# A minibinder against a RelE/ParE family toxin

The surface this binder covers combines β-strands bearing aromatic side chains with neighboring loops that expose their backbone for hydrogen bonding. It belongs to a RelE/ParE family toxin from a type II toxin-antitoxin system of Gammaproteobacteria.

Target sequence: MFNIIIHNQAKEELLELSDELKGKMANLIDKLEVRGQLRMPDSKALGNGLFELRCIERNNIARTIFVYQKGSVIFLLHAFVKKTEKTPSSSLKIARERLKEMIEND

Starting minibinder, 94 residues: NEEEEERLTEEGLEAIKTVLENGNFDPNVIKLFIEDYGISRSDVLRFLRKNAKKIYRRFVKESKSSDLLKEFREFLREVLESDEDAEKVIAIVQ

Predicted structure:
């Protein structure tokens, strides 16, 4: 079992998801907390320390970028919806900036 | 089947690589991926030996200990569950 810590802005982003995507993403986060990892297609290693959770409704792909931290901790950094399969570089940049903020403010 | 086992091994090792790149040396996280993906002991050892210097360089950056080799050895022993195999990796970074 892992301890899930959500960046404040990522928390707001998750709350803004549609009801169906919010429910699907909440279920994935619960599974991640209990199991510690999920296989593709529910989770994907992005490289450079980042992972993402993925769920789909019609043509919309909801994603939550996360990282493993010491002590069985997981930081959820950035949640967003895009129609394309590829994770945008702007989203990766946001996630990295938020990771630095969470680490430096500890 | 053998082809699926190789694919799962590659996926699991990529996940392990990603965790270590983030500077996370929690052996419980690494062992989670080894167990859930069914990665063989020999594949784990081969991965760690191939990447030993890069991993140790990152470990040194993340550690505040005065006995870096002792702590790295303990990490390897936990992950590999073998003193002999841990020493095979240590030999590369000494």
């Amino acid at each position: 079992m892992f301890n899930i810590i959500i960046h404040n802005q990522a928390k707001e982003e998750l709350l803004e998801l549609s009801d169906e995507l919010k429910g699907k993403m909440a279920n994935l986060i619960d599974k991640l907390e209990v199991r510690g990892q999920l296989r593709m297609p529910d989770s994907k290693a992005l490289g450079n320390g980042l992972f993402e959770l993925r769920c789909i409704e019609r043509n919309n792909i909801a994603r939550t970028i996360f990282v493993y931290q010491k002590g069985s901790v997981i930081f959820l950094l950035h949640a967003f919806v895009k129609k394309t399969e590829k994770t945008p570089s702007s989203s990766l940049k946001i996630a990295r900036e938020r990771l630095k903020e969470m680490i430096e403010n500890d | 089947n053998e082809e699926e086992e190789e694919r799962l091994t590659e996926e699991g090792l990529e996940a392990i690589k990603t965790v270590l790149e983030n500077g996370n040396f929690d052996p419980n996280v690494i062992k989670l991926f080894i167990e859930d993906y069914g990665i063989s002991r020999s594949d784990v050892l081969r991965f760690l030996r191939k990447n030993a210097k890069k991993i140790y360089r990152r470990f040194v950056k993340e550690s505040k200990s005065s006995d870096l080799l002792k702590e790295f050895r303990e990490f390897l022993r936990e992950v590999l569950e073998s003193d002999e195999d841990a020493e095979k990796v240590i030999a590369i970074v000494q």

All structures and binding outcomes here come from computation, not measurement. Each variant makes substitutions in the best binder so far, called the baseline, and replaces it only where stated.

1. Q: What do N24V and V29M do together? A: Predicted binding is essentially unchanged. In the binder's loop, N24 hydrogen-bonds to the backbone of target Y68 and Q69, whereas valine simply rests against Q69. In helix 2, methionine keeps V29's contacts with target F2 and Y68. Packing gains and losses elsewhere may offset each other.

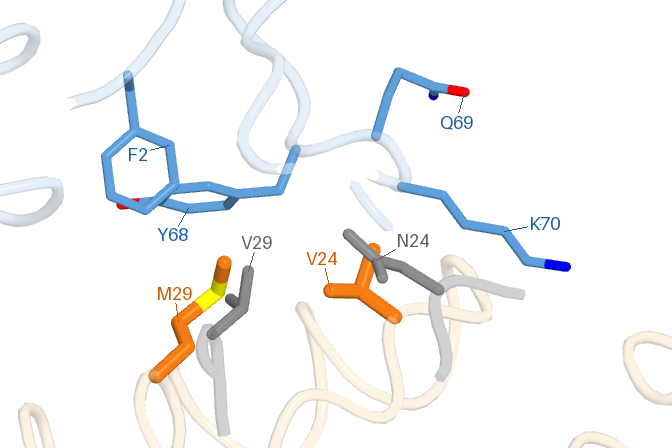
N24V and V29M near target F2, Y68 and Q69, with old side chains gray, new ones orange and target residues blue. Only one of the repeated predictions is pictured each time, with dashes for its possible hydrogen bonds; the text counts only contacts that most of the models share.

2. Q: How does T18D with I39V fare? A: Predicted affinity is far lower. T18, in helix 1, lies against target A45, G49 and F51, while loop residue I39 makes no lasting contact. The variant cannot be placed reliably. Burying a charged aspartate is a plausible cause, though the substitutions are not separated.

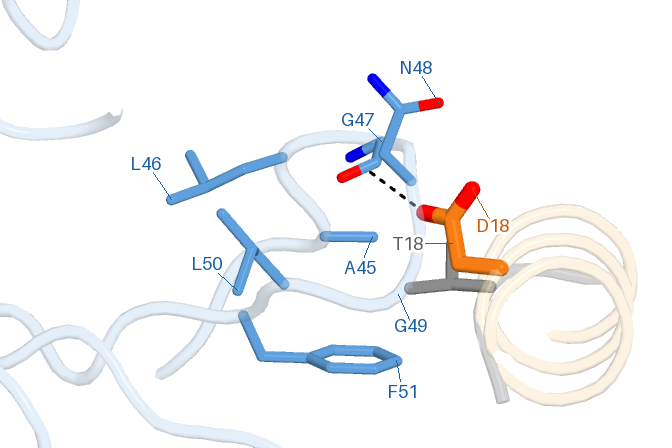
T18D beside target A45, G49 and F51.

3. Q: What follows from L8M and E21K in helix 1? A: Predicted binding is reduced. L8 only grazes target R39, while E21 hydrogen-bonds to the backbone of target N48. Lysine cannot accept a hydrogen bond as glutamate can, which may matter, but the new contacts are uncertain and L8M could contribute.

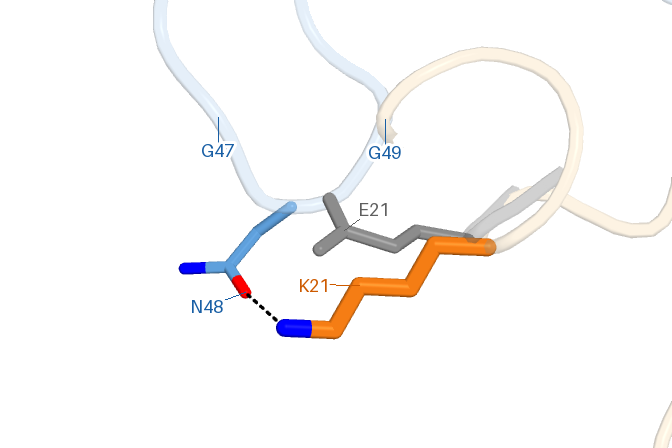
E21K near target G47, N48 and G49.

4. Q: What about T18Y alone? A: The calculation strongly disfavors it. Threonine fits against target A45, G49 and F51, and with tyrosine no dependable bound arrangement emerges. Together with the aspartate variant, this suggests a site suited to a small, uncharged side chain.

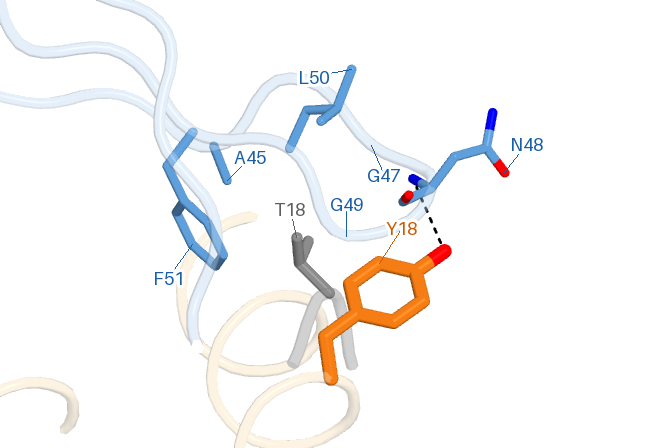
T18Y with target A45, G49 and F51.

5. Q: How do V29A and Y37F affect helix 2? A: Predicted affinity is much lower. V29 touches target F2 and Y68, and Y37 leans on target R39; where their replacements sit is unclear. Alanine may be too short to reach the aromatic rings, although this pair alone cannot assign the loss.

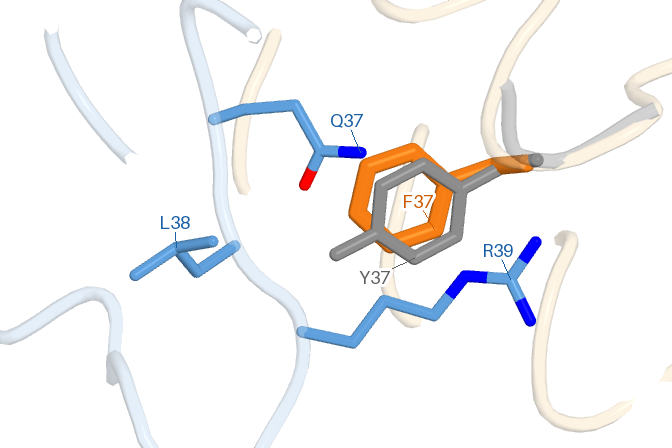
Y37F, laid onto the baseline's pose, near target Q37, L38 and R39.

6. Q: What happens with Y37W? A: Predicted binding is reduced. Tyrosine's ring lies against target R39, but the tryptophan variant has no well-defined placement. Both rings can stack on arginine, so tryptophan's bulk or shape may be the difficulty.

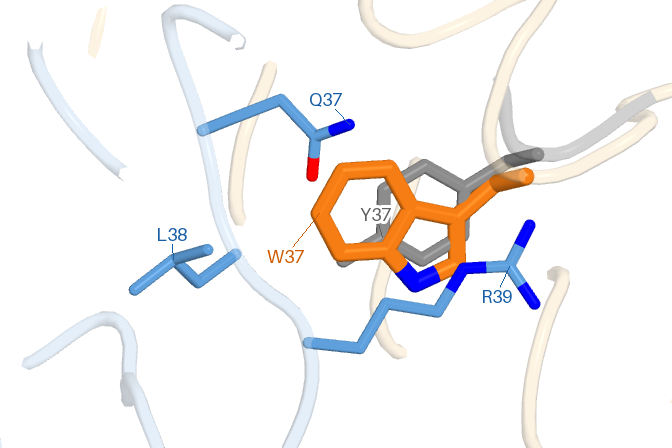
Y37W beside target Q37, L38 and R39.

7. Q: How does the binder respond to E11D and L32Y? A: The pair is strongly disfavored by the calculation. E11, in helix 1, touches target M40 and hydrogen-bonds to its backbone, while L32, in helix 2, nestles against target F2, G36 and Q37. The new geometry is unresolved: aspartate might fall short, tyrosine might crowd its site, or both.

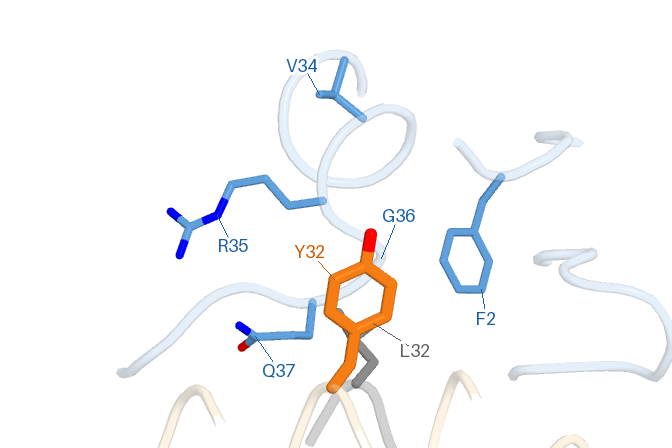
L32Y near target F2, G36 and Q37.

8. Q: What if Y37W is joined by E21T? A: Predicted affinity is lower than the baseline's. At stake are E21's hydrogen bond to the backbone of target N48 and Y37's contact with target R39, and the modelled complex is too uncertain to follow either. Y37W alone fares similarly, leaving threonine's effect unclear.

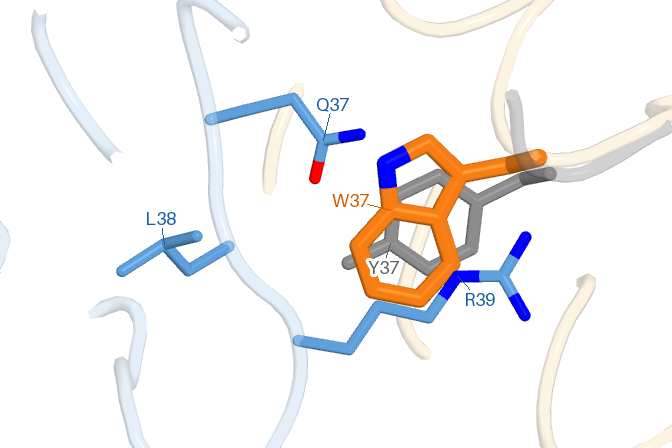
Y37W in this variant, with target Q37, L38 and R39.

9. Q: What comes of pairing L32Y with Y37E? A: Predicted binding is sharply reduced. Leucine's fit against target F2, G36 and Q37 and tyrosine's against target R39 give way to an unreliable model. Glutamate could in principle pair with arginine, but losing the ring or enlarging position 32 may outweigh that.

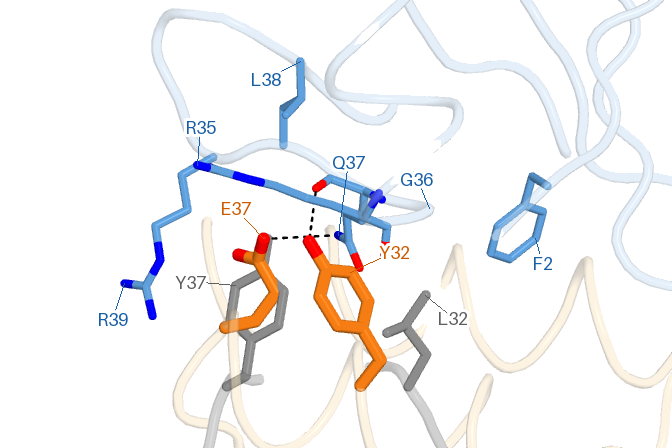
L32Y and Y37E near target F2, G36, Q37 and R39.

10. Q: What does E62H do in helix 3? A: Predicted affinity stays about the same. E62 has no consistent target partner, and histidine merely brushes target K70. Binder T18 also picks up target L50, without evident benefit. Position 62 appears peripheral.

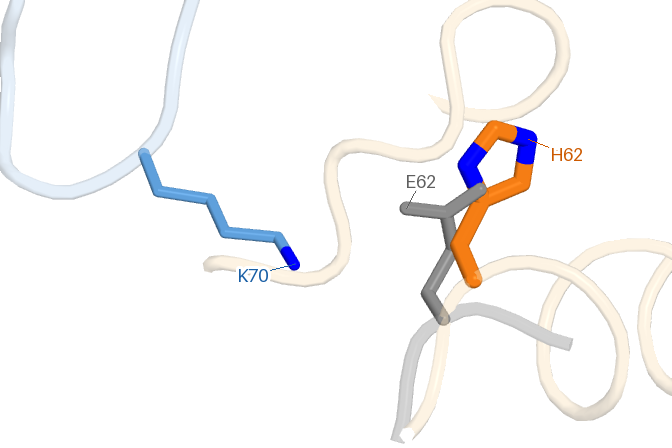
E62H beside target K70.

11. Q: How do N22L and F33S fare? A: The calculation heavily disfavors them. N22, in helix 1, touches target G49 and hydrogen-bonds to target Q69 and the Y68 backbone. F33, in helix 2, covers target Q37, F51 and Y68. No trustworthy complex results, perhaps because leucine's side chain cannot hydrogen-bond and serine offers little nonpolar surface.

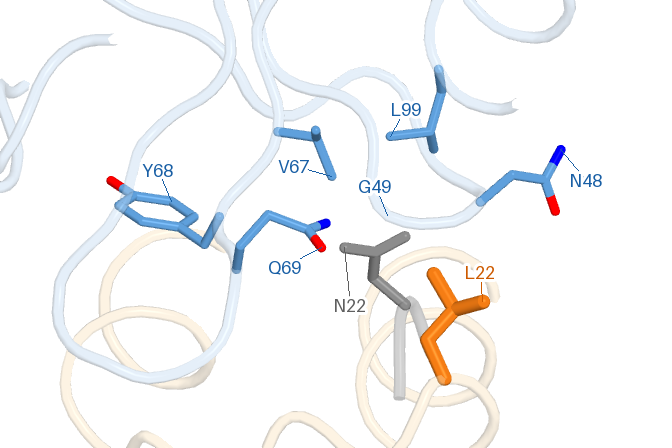
N22L among target G49, V67, Y68 and Q69.

12. Q: What is the effect of D26L with L32E? A: Predicted affinity is far lower. Loop residue D26 hydrogen-bonds to the backbone of target G71, and L32 meets target F2, G36 and Q37. The variant's position is uncertain; either removing the polar group or placing a charge beside target F2 could be responsible.

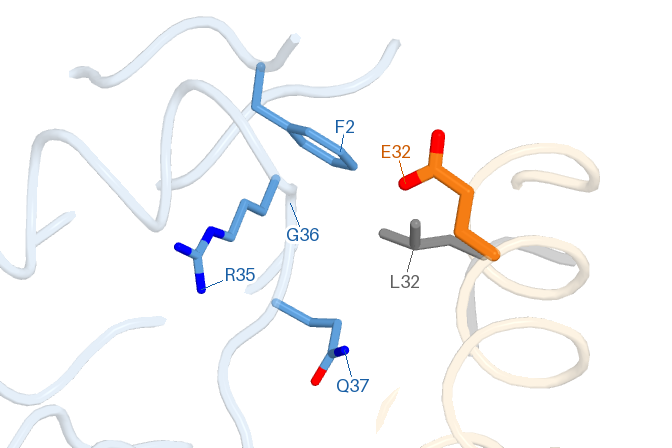
L32E, laid onto the baseline's pose, near target F2, G36 and Q37.

13. Q: What happens with N24A and L32M? A: Predicted binding is improved, and this variant becomes the baseline. Alanine trades N24's hydrogen bonds to the backbone of target Y68 and Q69 for packing against both residues. Methionine retains leucine's partners, target F2, G36 and Q37, and binder T18 gains target L50. A compact loop residue or a more flexible nonpolar chain may fit better, but neither is tested alone.

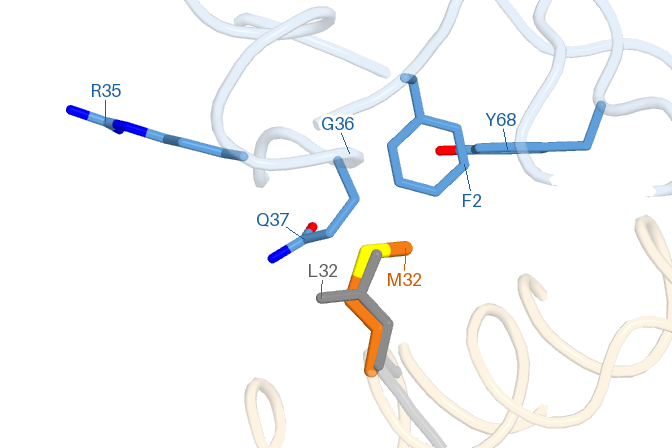
L32M with target F2, G36 and Q37.

14. Q: What does D36E do in helix 2? A: Predicted affinity is much higher, so the substitution joins the baseline. Aspartate hydrogen-bonds to target Q37, whereas glutamate lies against it; both bond to target R39 through their own backbone. The extra methylene may allow a more comfortable fit, though the contacts do not explain so large a gain.

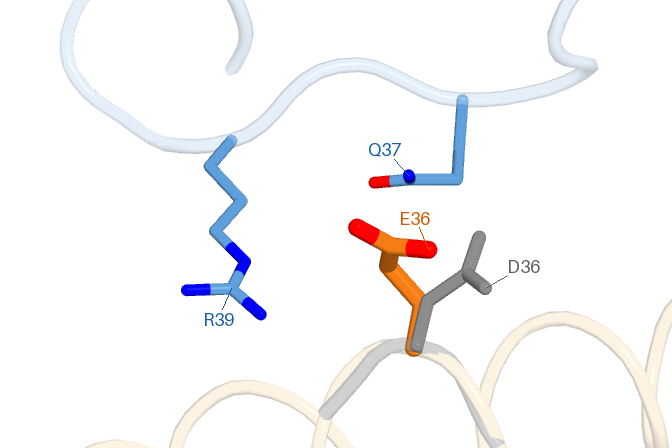
D36E beside target Q37 and R39.

15. Q: How do V29I and Y37F fare together? A: The calculation favors them, and both enter the baseline. Isoleucine keeps valine's contacts with target F2 and Y68, while phenylalanine keeps tyrosine's with target R39 and adds target Q37. Y37F also appears in the disfavored V29A variant, which hints that nonpolar bulk at position 29 matters. The baselines differ, however, and neither substitution is isolated.

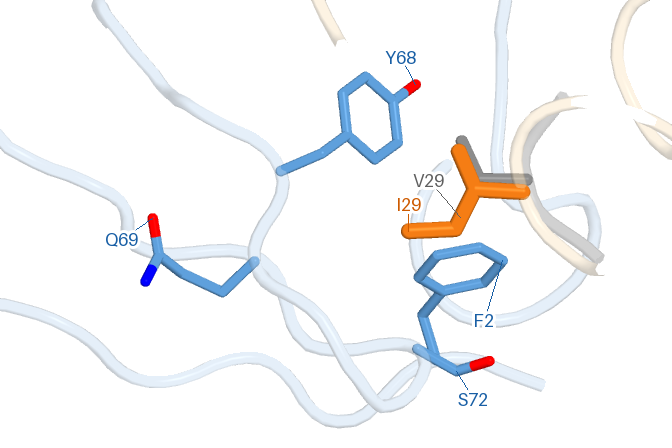
V29I near target F2, Y68, Q69 and S72.

16. Q: What follows from A24G in the loop? A: Predicted binding is greatly reduced. Alanine touches target Y68 and Q69, but glycine holds no stable contact. Binder D26 also loses target K70 and its hydrogen bond to the target S72 backbone, and binder E21 loses its bond to the target G49 backbone. Removing the methyl group may loosen the whole loop.

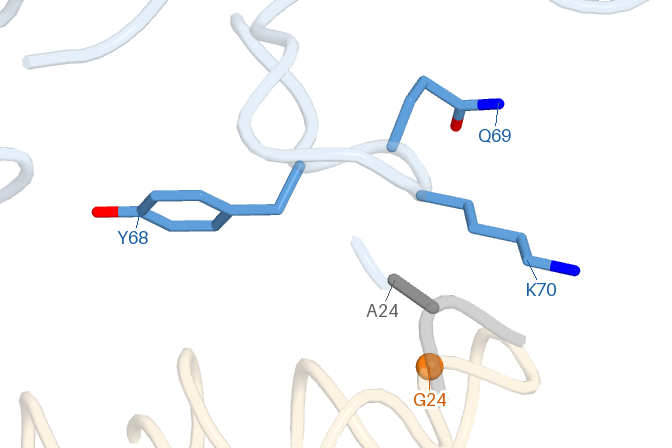
A24G beside target Y68, Q69 and K70.

17. Q: What about E36R? A: It is strongly disfavored by the calculation. E36 rests on target Q37 and bonds through its backbone to target R39, while the arginine variant cannot be positioned with confidence. A long, positive side chain may crowd this site or be repelled by target R39.

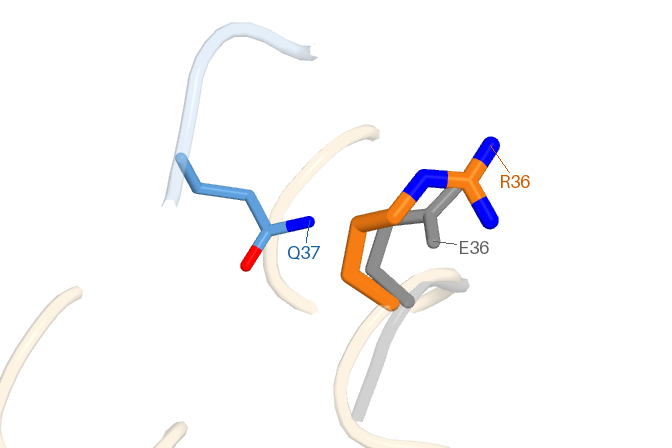
E36R, laid onto the baseline's pose, near target Q37.

The best design overall is variant 15, carrying N24A, V29I, L32M, D36E and Y37F. Its predicted affinity is far higher than the starting design's, and its interface is modelled with confidence.

Final sequence: NEEEEERLTEEGLEAIKTVLENGAFDPNIIKMFIEEFGISRSDVLRFLRKNAKKIYRRFVKESKSSDLLKEFREFLREVLESDEDAEKVIAIVQ

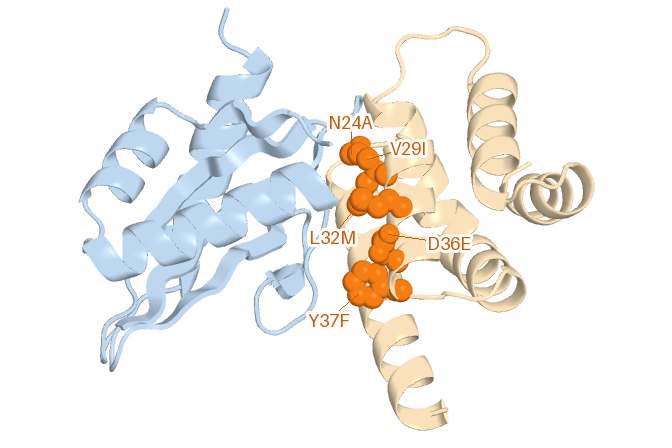
The whole final complex, with the target pale blue, the binder pale orange and side chains that differ from the start as orange spheres.

The predictions favor a binder that covers target F2, F51 and Y68 with nonpolar side chains: A15 and V19 from helix 1, and I29, M32 and F33 from helix 2. Around them, polar binder residues E11, E21, N22 and D26 hydrogen-bond to the target's backbone. Small, uncharged side chains suit binder positions 18 and 24, with threonine and alanine in the best design. Beside target Q37 and R39, the calculation prefers glutamate at binder position 36 and a single aromatic ring at 37.

The clearest things to avoid, each disfavored on its own, are tyrosine at binder position 18, glycine at 24, arginine at 36 and tryptophan at 37. Paired substitutions argue more tentatively against negative charge at 18, 32 or 37, tyrosine at 32, shrinking 29 or 33, and replacing the polar residues that reach the target's backbone.